Antibody variants against a Micromonosporaceae carrier domain-containing protein

The target was a carrier domain-containing protein from Micromonosporaceae.

Target sequence: MQRVASPTVAEIVDVVVRLLADECGMSEADVRDELEEGGWELPIDSLRIVEILTRVEQDFDVEVPADVDSARSMRSVRAFAEVVRAACTTSDRSPS

Starting antibody Fv, numbered sequentially along each chain: VH: QITLKESGPTLVKPTQTLTLTCTFSGFSSNQLFLAISWIRQPPGKALEWLALIWFGGKKYNNPSLKSRLTVTKDTSKNQVVLTMTNMDPVDTATYYCARSGQTRKFDYWGQGTLVTVSS VL: DIQMTQSPSSLSTSVGDRVTITCRASQGILIGLAWYQQKPGKAPKLLIYEASRLQSGVASRFSGSGSGTDFTFTISSLQPEDVATYFCQQTFERPLTFGQGTKLEIK

The two are predicted to dock like this:
Amino acid sequence: MQRVASPTVAEIVDVVVRLLADECGMSEADVRDELEEGGWELPIDSLRIVEILTRVEQDFDVEVPADVDSARSMRSVRAFAEVVRAACTTSDRSPS
Amino acid sequence: QITLKESGPTLVKPTQTLTLTCTFSGFSSNQLFLAISWIRQPPGKALEWLALIWFGGKKYNNPSLKSRLTVTKDTSKNQVVLTMTNMDPVDTATYYCARSGQTRKFDYWGQGTLVTVSS
Amino acid sequence: DIQMTQSPSSLSTSVGDRVTITCRASQGILIGLAWYQQKPGKAPKLLIYEASRLQSGVASRFSGSGSGTDFTFTISSLQPEDVATYFCQQTFERPLTFGQGTKLEIK
Repeated sequence: MQRVASPTVAEIVDVVVRLLADECGMSEADVRDELEEGGWELPIDSLRIVEILTRVEQDFDVEVPADVDSARSMRSVRAFAEVVRAACTTSDRSPS
Repeated sequence: QITLKESGPTLVKPTQTLTLTCTFSGFSSNQLFLAISWIRQPPGKALEWLALIWFGGKKYNNPSLKSRLTVTKDTSKNQVVLTMTNMDPVDTATYYCARSGQTRKFDYWGQGTLVTVSS
Repeated sequence: DIQMTQSPSSLSTSVGDRVTITCRASQGILIGLAWYQQKPGKAPKLLIYEASRLQSGVASRFSGSGSGTDFTFTISSLQPEDVATYFCQQTFERPLTFGQGTKLEIK
């Protein structure tokens, strides 16, 4: 069962970590250590940004605007996650 | 200082297997967001990406070369090895190893080694 | 596979001139493009990545722009040491592919 509430910064960071782990064949713990060594610099391109946004929408049942321009310019994982969190809108599943 | 260097035979006969070694320094195979690619350039032609291995272990081959390619790493020696089977004169090229990360740009390259395939 | 088409194939111009080279992708690649310089007998050197970002240690006269399918590489004021072949590369999806190159010479 998916959450209905908007994701936190930490939860969005978890999505980034999981996707990097899958691409490189690493554990999530190792991904976090590697990001820490790199000063939490965002190591992704525009393809990965689209993938991250799609996963956030799916995992948290939210909408993220297709054009998150501020997120595309972020240089740190946490700054990126904050922009994404602020842009999210929660999908309402209540009966109409 | 970051360096990469290709080593292996410079002359190979048709049908033989080519084995090239990339030896690198100035960065560690423990940096798991890094990968080594093999890229070749036939004389006067465009570069062609062959294969990639992440230091985390995941590998990707150019599908146009089917199962001819094997890429492996030896973390104890800071080496990545390319094996390419059934060599043909059209495979004559300068072979490079190059470093990349998640952005798939190649920021450091070896000097390249020319491999000639002829009888 | 994504085909990268560069133009022109060669270019001869004068020191101090503005140089423009274009690269077209056969499908949309967002900003997933890099530019390289290659001198004879040498490996490529990365100049620009993510279409417009300058690699560390690269002179500011080099720049890039574009997104989607059409990309431009510019040298604002050509220097003698810029004689080389220039390649684009898409970084969007595997297999990674390169343009055929543009040979730049000084008159």

All structures and effects on binding were predicted by computation rather than measured.

The first mutant had leucine in place of heavy-chain Trp54, and its predicted interaction with the target was essentially unaffected. In CDR-H2, tryptophan had packed against target Glu23 and Cys24 and hydrogen-bonded to Glu23. Leucine kept only the Cys24 contact, though new contacts elsewhere may have compensated. The starting design was retained.

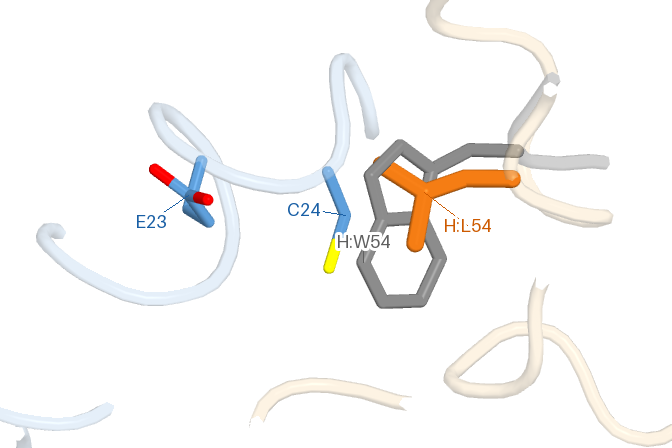
Leucine in place of heavy-chain Trp54 beside target Glu23 and Cys24, with the old side chain gray, the new one orange and target residues blue. Only one of the repeated predictions is pictured each time, with dashes for its possible hydrogen bonds; some don't hold up in repeat predictions, and the text doesn't count them.

Swapped into the starting design, histidine in place of heavy-chain Gln102 greatly boosted predicted binding. This CDR-H3 glutamine had rested on target Leu20 and Pro43. In a shifted pose, histidine met Leu20, Glu23, Cys24 and Ile44, and heavy-chain Thr103 also reached Ile44. The ring probably filled this largely nonpolar patch more fully. This became the best design so far.

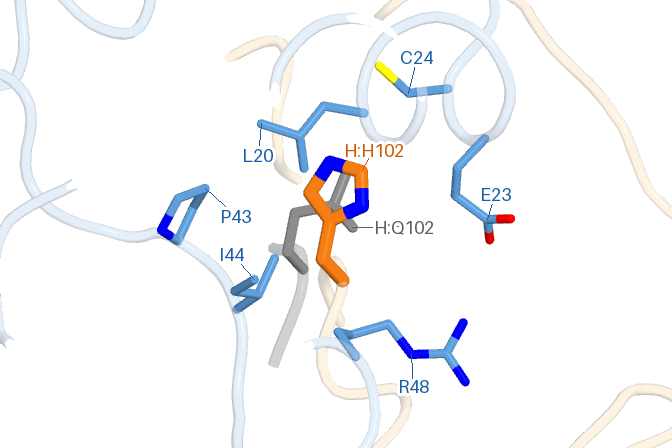
Histidine in place of heavy-chain Gln102, with target Leu20, Glu23, Cys24, Pro43, Ile44 and Arg48.

With glutamine in place of light-chain Ile31 and tryptophan in place of light-chain Gly32, predicted affinity sank far below the best design so far. In CDR-L1, Ile31 had only grazed target Ser46 and Arg72, and Gly32 target Leu47. The mutant could not be placed reliably. Tryptophan may have been too bulky, but its effect was not isolated.

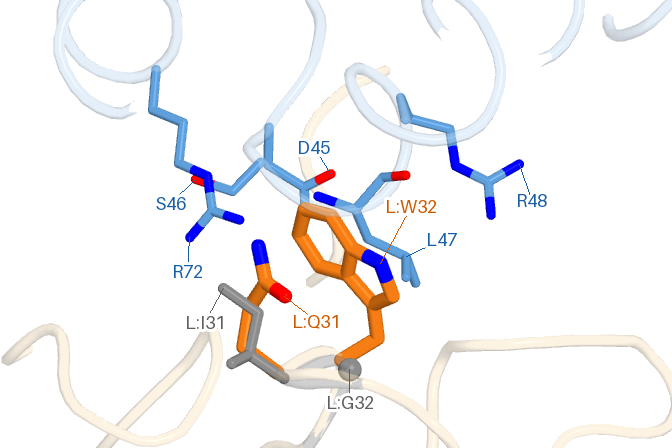
Glutamine and tryptophan in place of light-chain Ile31 and Gly32, laid onto the earlier pose near target Ser46, Leu47 and Arg72.

The predicted outcome of tyrosine in place of both heavy-chain Phe33 and light-chain Glu50 was a large loss of binding. Phe33, in CDR-H1, had nestled among target Cys24, Met26, Val31, Glu34, Leu35 and Pro43, while Glu50, in CDR-L2, had hydrogen-bonded to target Ser46. No dependable pose emerged. Burying a hydroxyl in a greasy pocket or removing the carboxylate could each have been responsible.

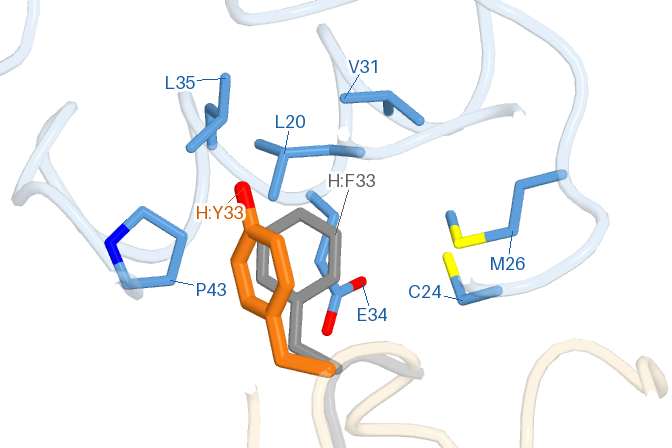
Tyrosine in place of heavy-chain Phe33, laid onto the earlier pose near target Met26, Val31, Glu34, Leu35 and Pro43.

With lysine in place of heavy-chain Asn30, the modelled interaction was about the same. Both residues merely brushed target Glu34 from CDR-H1, and the added positive charge formed no salt bridge. The mutation was not kept.

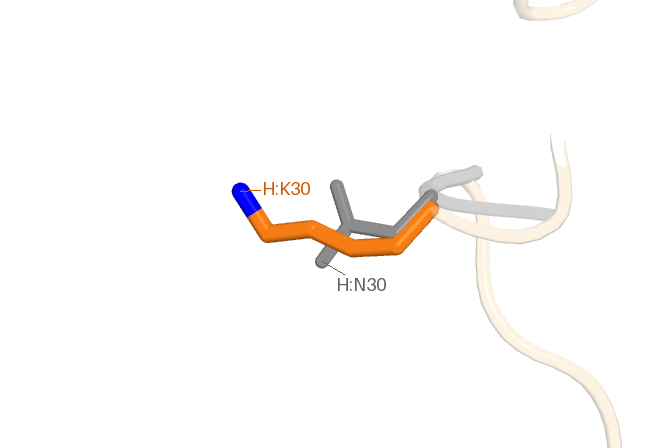
Lysine in place of heavy-chain Asn30, with no target residue close enough to draw.

Introducing histidine in place of heavy-chain Leu32 and lysine in place of light-chain Gly32 severely impaired predicted binding. Leu32 had lain against target Met26 and Glu34, with a hydrogen bond from its backbone to Glu34. The mutant had no trustworthy pose to explain the loss, although crowding at the glycine position beside target Leu47 was again a possibility.

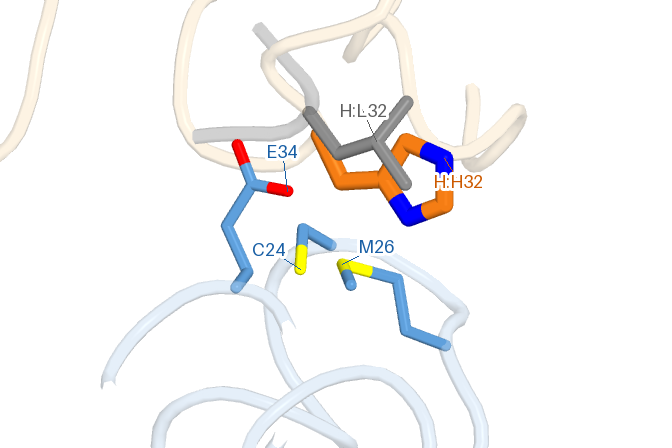
Histidine in place of heavy-chain Leu32, laid onto the earlier pose near target Cys24, Met26 and Glu34.

With tyrosine in place of heavy-chain Trp54 and leucine in place of heavy-chain His102, predicted affinity rose above the best design so far. Tyrosine preserved the packing on target Glu23 and Cys24 but hydrogen-bonded to the Glu23 side chain instead of its backbone. Leucine kept histidine's partners and added target Pro43, plausibly suiting that nonpolar surface. Heavy-chain Gly57 and Lys58 also gained backbone hydrogen bonds with target Cys24. Neither mutation could be credited alone, and both were carried forward.

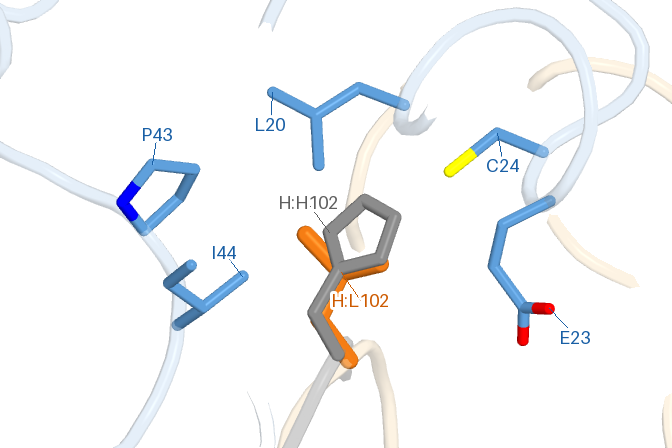
Leucine in place of heavy-chain His102, with target Leu20, Glu23, Cys24, Pro43 and Ile44.

Aspartate in place of light-chain Ser52 brought a predicted gain in binding. The CDR-L2 serine had scarcely reached target Arg72, whereas aspartate formed a salt bridge with it. That charge pairing was the likely source of the gain, and the mutant became the best design so far.

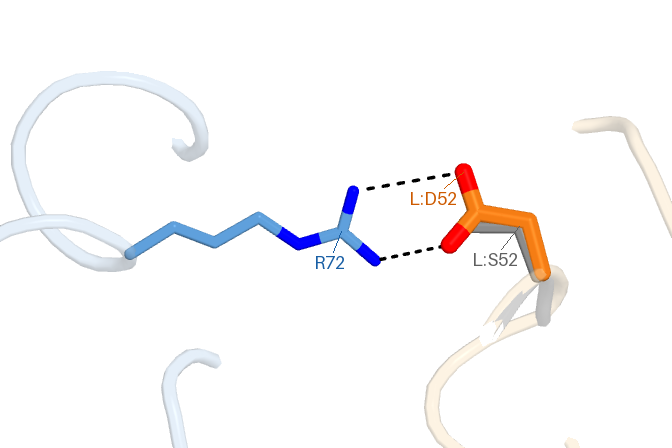
Aspartate in place of light-chain Ser52, with target Arg72.

With aspartate in place of light-chain Gly32, the predicted interaction suffered badly. Glycine had skimmed target Leu47, and aspartate found no stable partner. Light-chain Leu30 and Ile31 lost their packing on target Leu47 and Val68, as did heavy-chain Arg104 on target Arg48. This single mutation suggested that glycine's small size or backbone freedom let the surrounding residues settle onto the target.

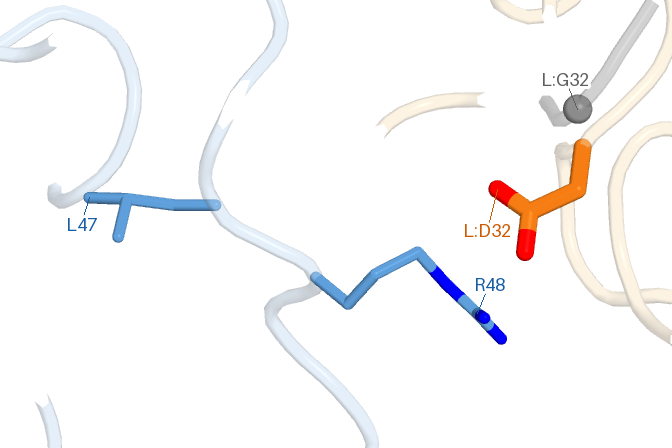
Aspartate in place of light-chain Gly32, with target Leu47 and Arg48.

Swapped into the best design so far, tryptophan in place of heavy-chain Tyr54 and threonine in place of light-chain Arg53 impaired predicted binding. Tryptophan bonded to the backbone of target Glu23 rather than its side chain, and heavy-chain Gly57 lost its bond to target Cys24. Threonine removed a like charge near target Arg72 but also gave up packing against it. The result fitted a preference for tyrosine, though either mutation could have caused it.

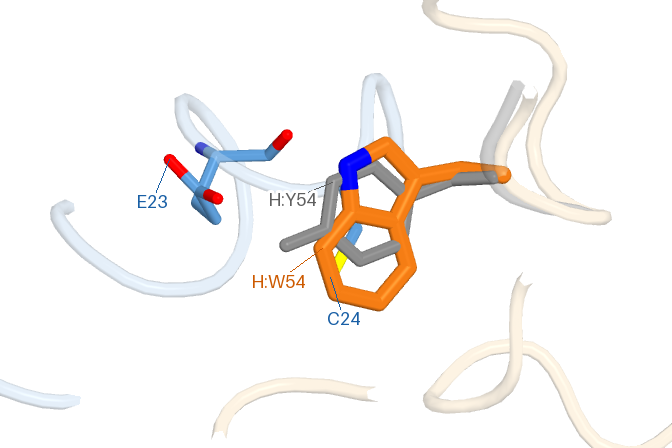
Tryptophan in place of heavy-chain Tyr54, with target Glu23 and Cys24.

With arginine in place of heavy-chain Phe33, computed affinity fell far below the best design so far. Arginine formed a salt bridge with target Glu34 but abandoned the ring's contacts with Leu20, Met26, Val31, Leu35 and Pro43. A charge pair at the rim apparently could not make up for vacating the hydrophobic pocket.

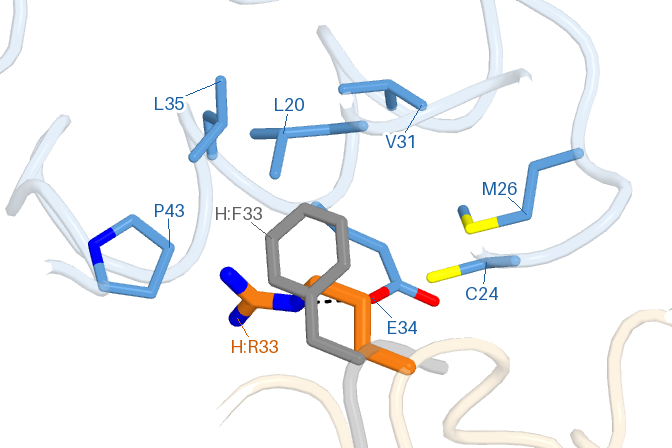
Arginine in place of heavy-chain Phe33, with target Leu20, Met26, Val31, Glu34, Leu35 and Pro43.

The outcome of proline in place of light-chain Ile31 and arginine in place of light-chain Glu50 was a large predicted loss of binding. Ile31 had touched target Val68, and Glu50 had held target Ser46 by hydrogen bonds and Arg72 by a salt bridge. The antibody adopted another pose, with proline on target Gly25 and arginine paired with target Asp22. Charge reversal may have driven the move, but proline could also have reshaped CDR-L1.

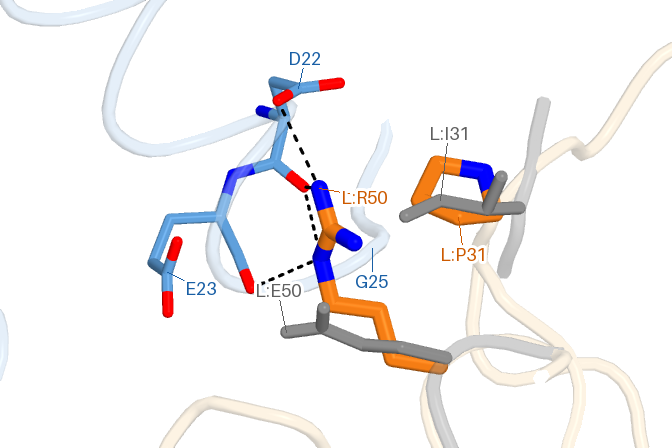
Proline and arginine in place of light-chain Ile31 and Glu50 near target Asp22, Glu23 and Gly25, with the earlier binder laid onto the mutant's pose.

With threonine in place of light-chain Glu50, the modelled interaction suffered heavily. The pose changed again, leaving threonine in only glancing contact with target Cys24. Although glutamate had sat near the like charge of target Asp45, its bonds to Ser46 and Arg72 seemed to anchor the light chain in a way the shorter, neutral threonine could not.

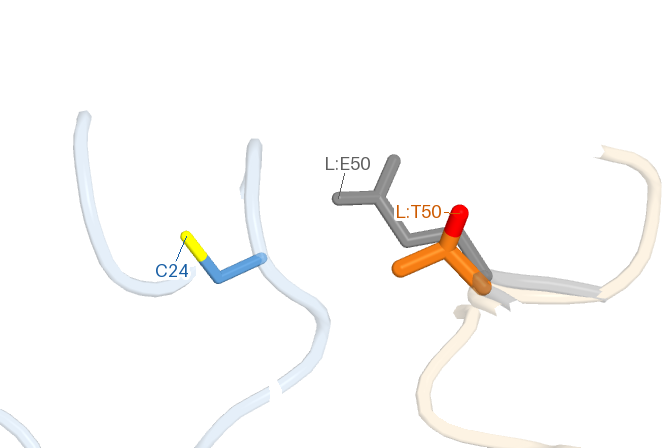
Threonine in place of light-chain Glu50 near target Cys24, with the earlier binder laid onto the mutant's pose.

Introducing asparagine in place of heavy-chain Tyr54 and leucine in place of heavy-chain Gly56 sharply weakened predicted binding. Tyrosine had engaged target Glu23 and Cys24, and glycine had lightly touched Cys24, Gly25 and Met26. In a different pose, both new residues met target Glu37 instead. Lost packing or added bulk might have dislodged CDR-H2.

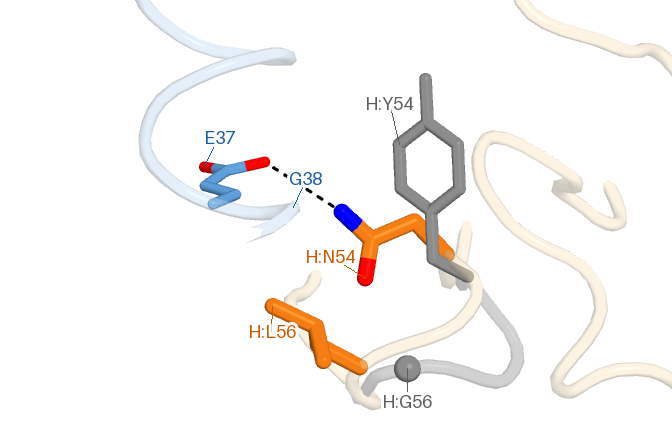
Asparagine and leucine in place of heavy-chain Tyr54 and Gly56 near target Glu37 and Gly38, with the earlier binder laid onto the mutant's pose.

With asparagine in place of heavy-chain Tyr60, predicted affinity stayed level with the best design so far. The CDR-H2 tyrosine had packed against target Glu23 and hydrogen-bonded to it, while asparagine made no lasting contact. Those bonds seemed dispensable, perhaps because Glu23 had other partners in heavy-chain Tyr54 and light-chain Arg94. Tyr60 was retained.

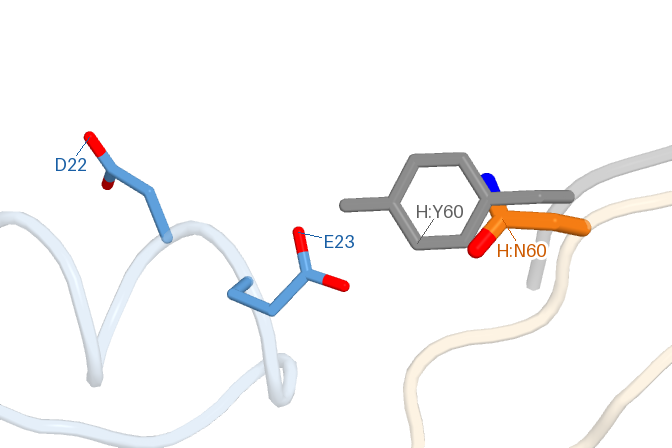
Asparagine in place of heavy-chain Tyr60, with target Asp22 and Glu23.

Lysine in place of both heavy-chain Asn30 and Leu32 produced no real change in predicted binding. Position 30 stayed at the fringe of target Glu34. Lys32 reproduced leucine's packing on target Met26 and Glu34, presumably through its aliphatic stem, and kept the backbone hydrogen bond. Neither mutation was adopted.

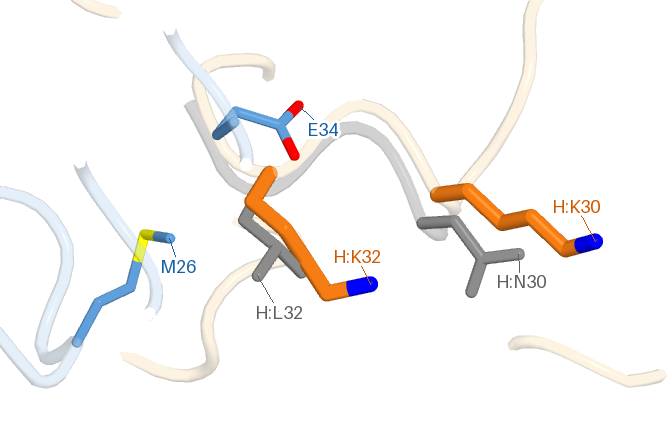
Lysine in place of heavy-chain Asn30 and Leu32, with target Met26 and Glu34.

With glycine in place of heavy-chain Phe33 and glutamine in place of heavy-chain Tyr54, the predicted interaction suffered greatly. Glycine left the pocket around target Val31 and Leu35 unfilled. Glutamine still touched target Cys24 and bonded to the Glu23 backbone, but no longer packed against Glu23. Losing the phenyl ring was a likely cause, given the earlier arginine mutant, though glutamine may have contributed.

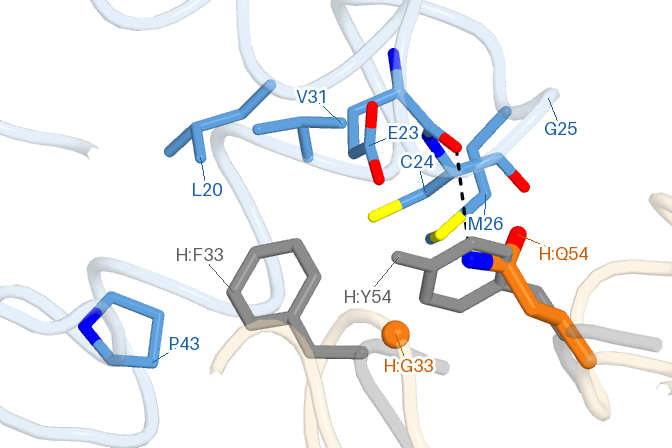
Glycine and glutamine in place of heavy-chain Phe33 and Tyr54, with target Leu20, Glu23, Cys24, Met26, Val31 and Pro43.

Swapped into the best design so far, lysine in place of heavy-chain Arg104 impaired predicted binding. The CDR-H3 arginine had packed against target Arg48 despite their like charges, as flat guanidinium groups can. Lysine kept the charge without the packing, and heavy-chain Leu102 lost contact with target Glu23 and Cys24. Arginine's shape therefore appeared to matter.

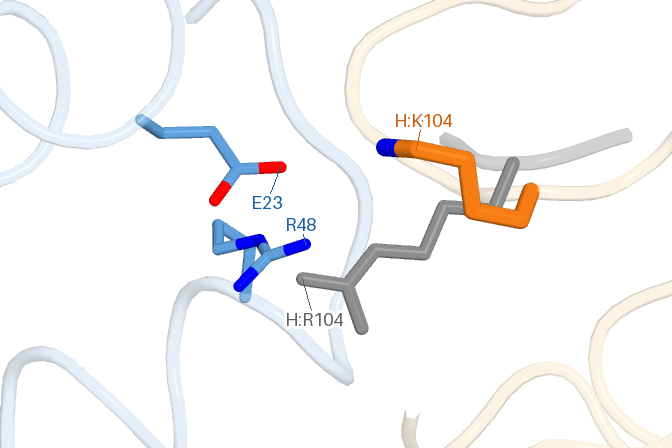
Lysine in place of heavy-chain Arg104, with target Glu23 and Arg48.

The best design overall had tyrosine in place of heavy-chain Trp54, leucine in place of heavy-chain Gln102 and aspartate in place of light-chain Ser52. It was predicted to bind far better than the start, with a confidently modelled interface.

Final design: VH: QITLKESGPTLVKPTQTLTLTCTFSGFSSNQLFLAISWIRQPPGKALEWLALIYFGGKKYNNPSLKSRLTVTKDTSKNQVVLTMTNMDPVDTATYYCARSGLTRKFDYWGQGTLVTVSS VL: DIQMTQSPSSLSTSVGDRVTITCRASQGILIGLAWYQQKPGKAPKLLIYEADRLQSGVASRFSGSGSGTDFTFTISSLQPEDVATYFCQQTFERPLTFGQGTKLEIK

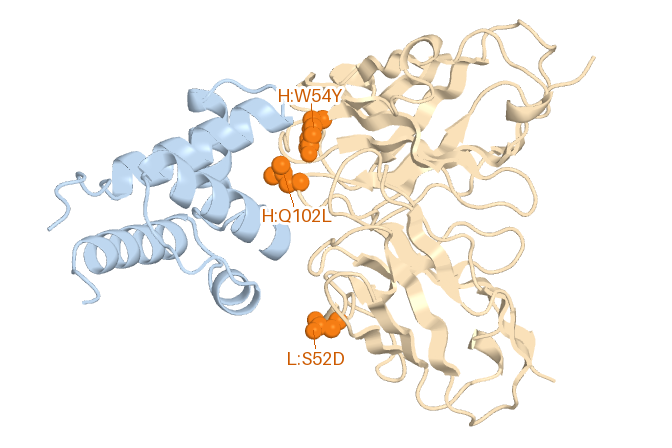
The whole final complex, with the target pale blue, the binder pale orange and side chains that differ from the start as orange spheres.

On the heavy chain, the predictions favored hydrophobic packing: phenylalanine at 33 in the pocket lined by target Leu20, Met26, Val31, Leu35 and Pro43, and leucine at 102 against target Leu20, Cys24, Pro43 and Ile44. They also favored tyrosine at 54 beside target Glu23, although neither it nor Leu102 was tested alone, and arginine over lysine at 104 against target Arg48. Heavy-chain positions 30 and 32 tolerated lysine, and 60 tolerated asparagine.

On the light chain, the predictions favored acidic side chains, with Glu50 engaging target Ser46 and Arg72 and Asp52 also pairing with Arg72, along with glycine at 32 beside target Leu47. They argued against adding a large or charged side chain at that glycine, removing the carboxylate of light-chain Glu50, or trading the ring of heavy-chain Phe33 for a salt bridge.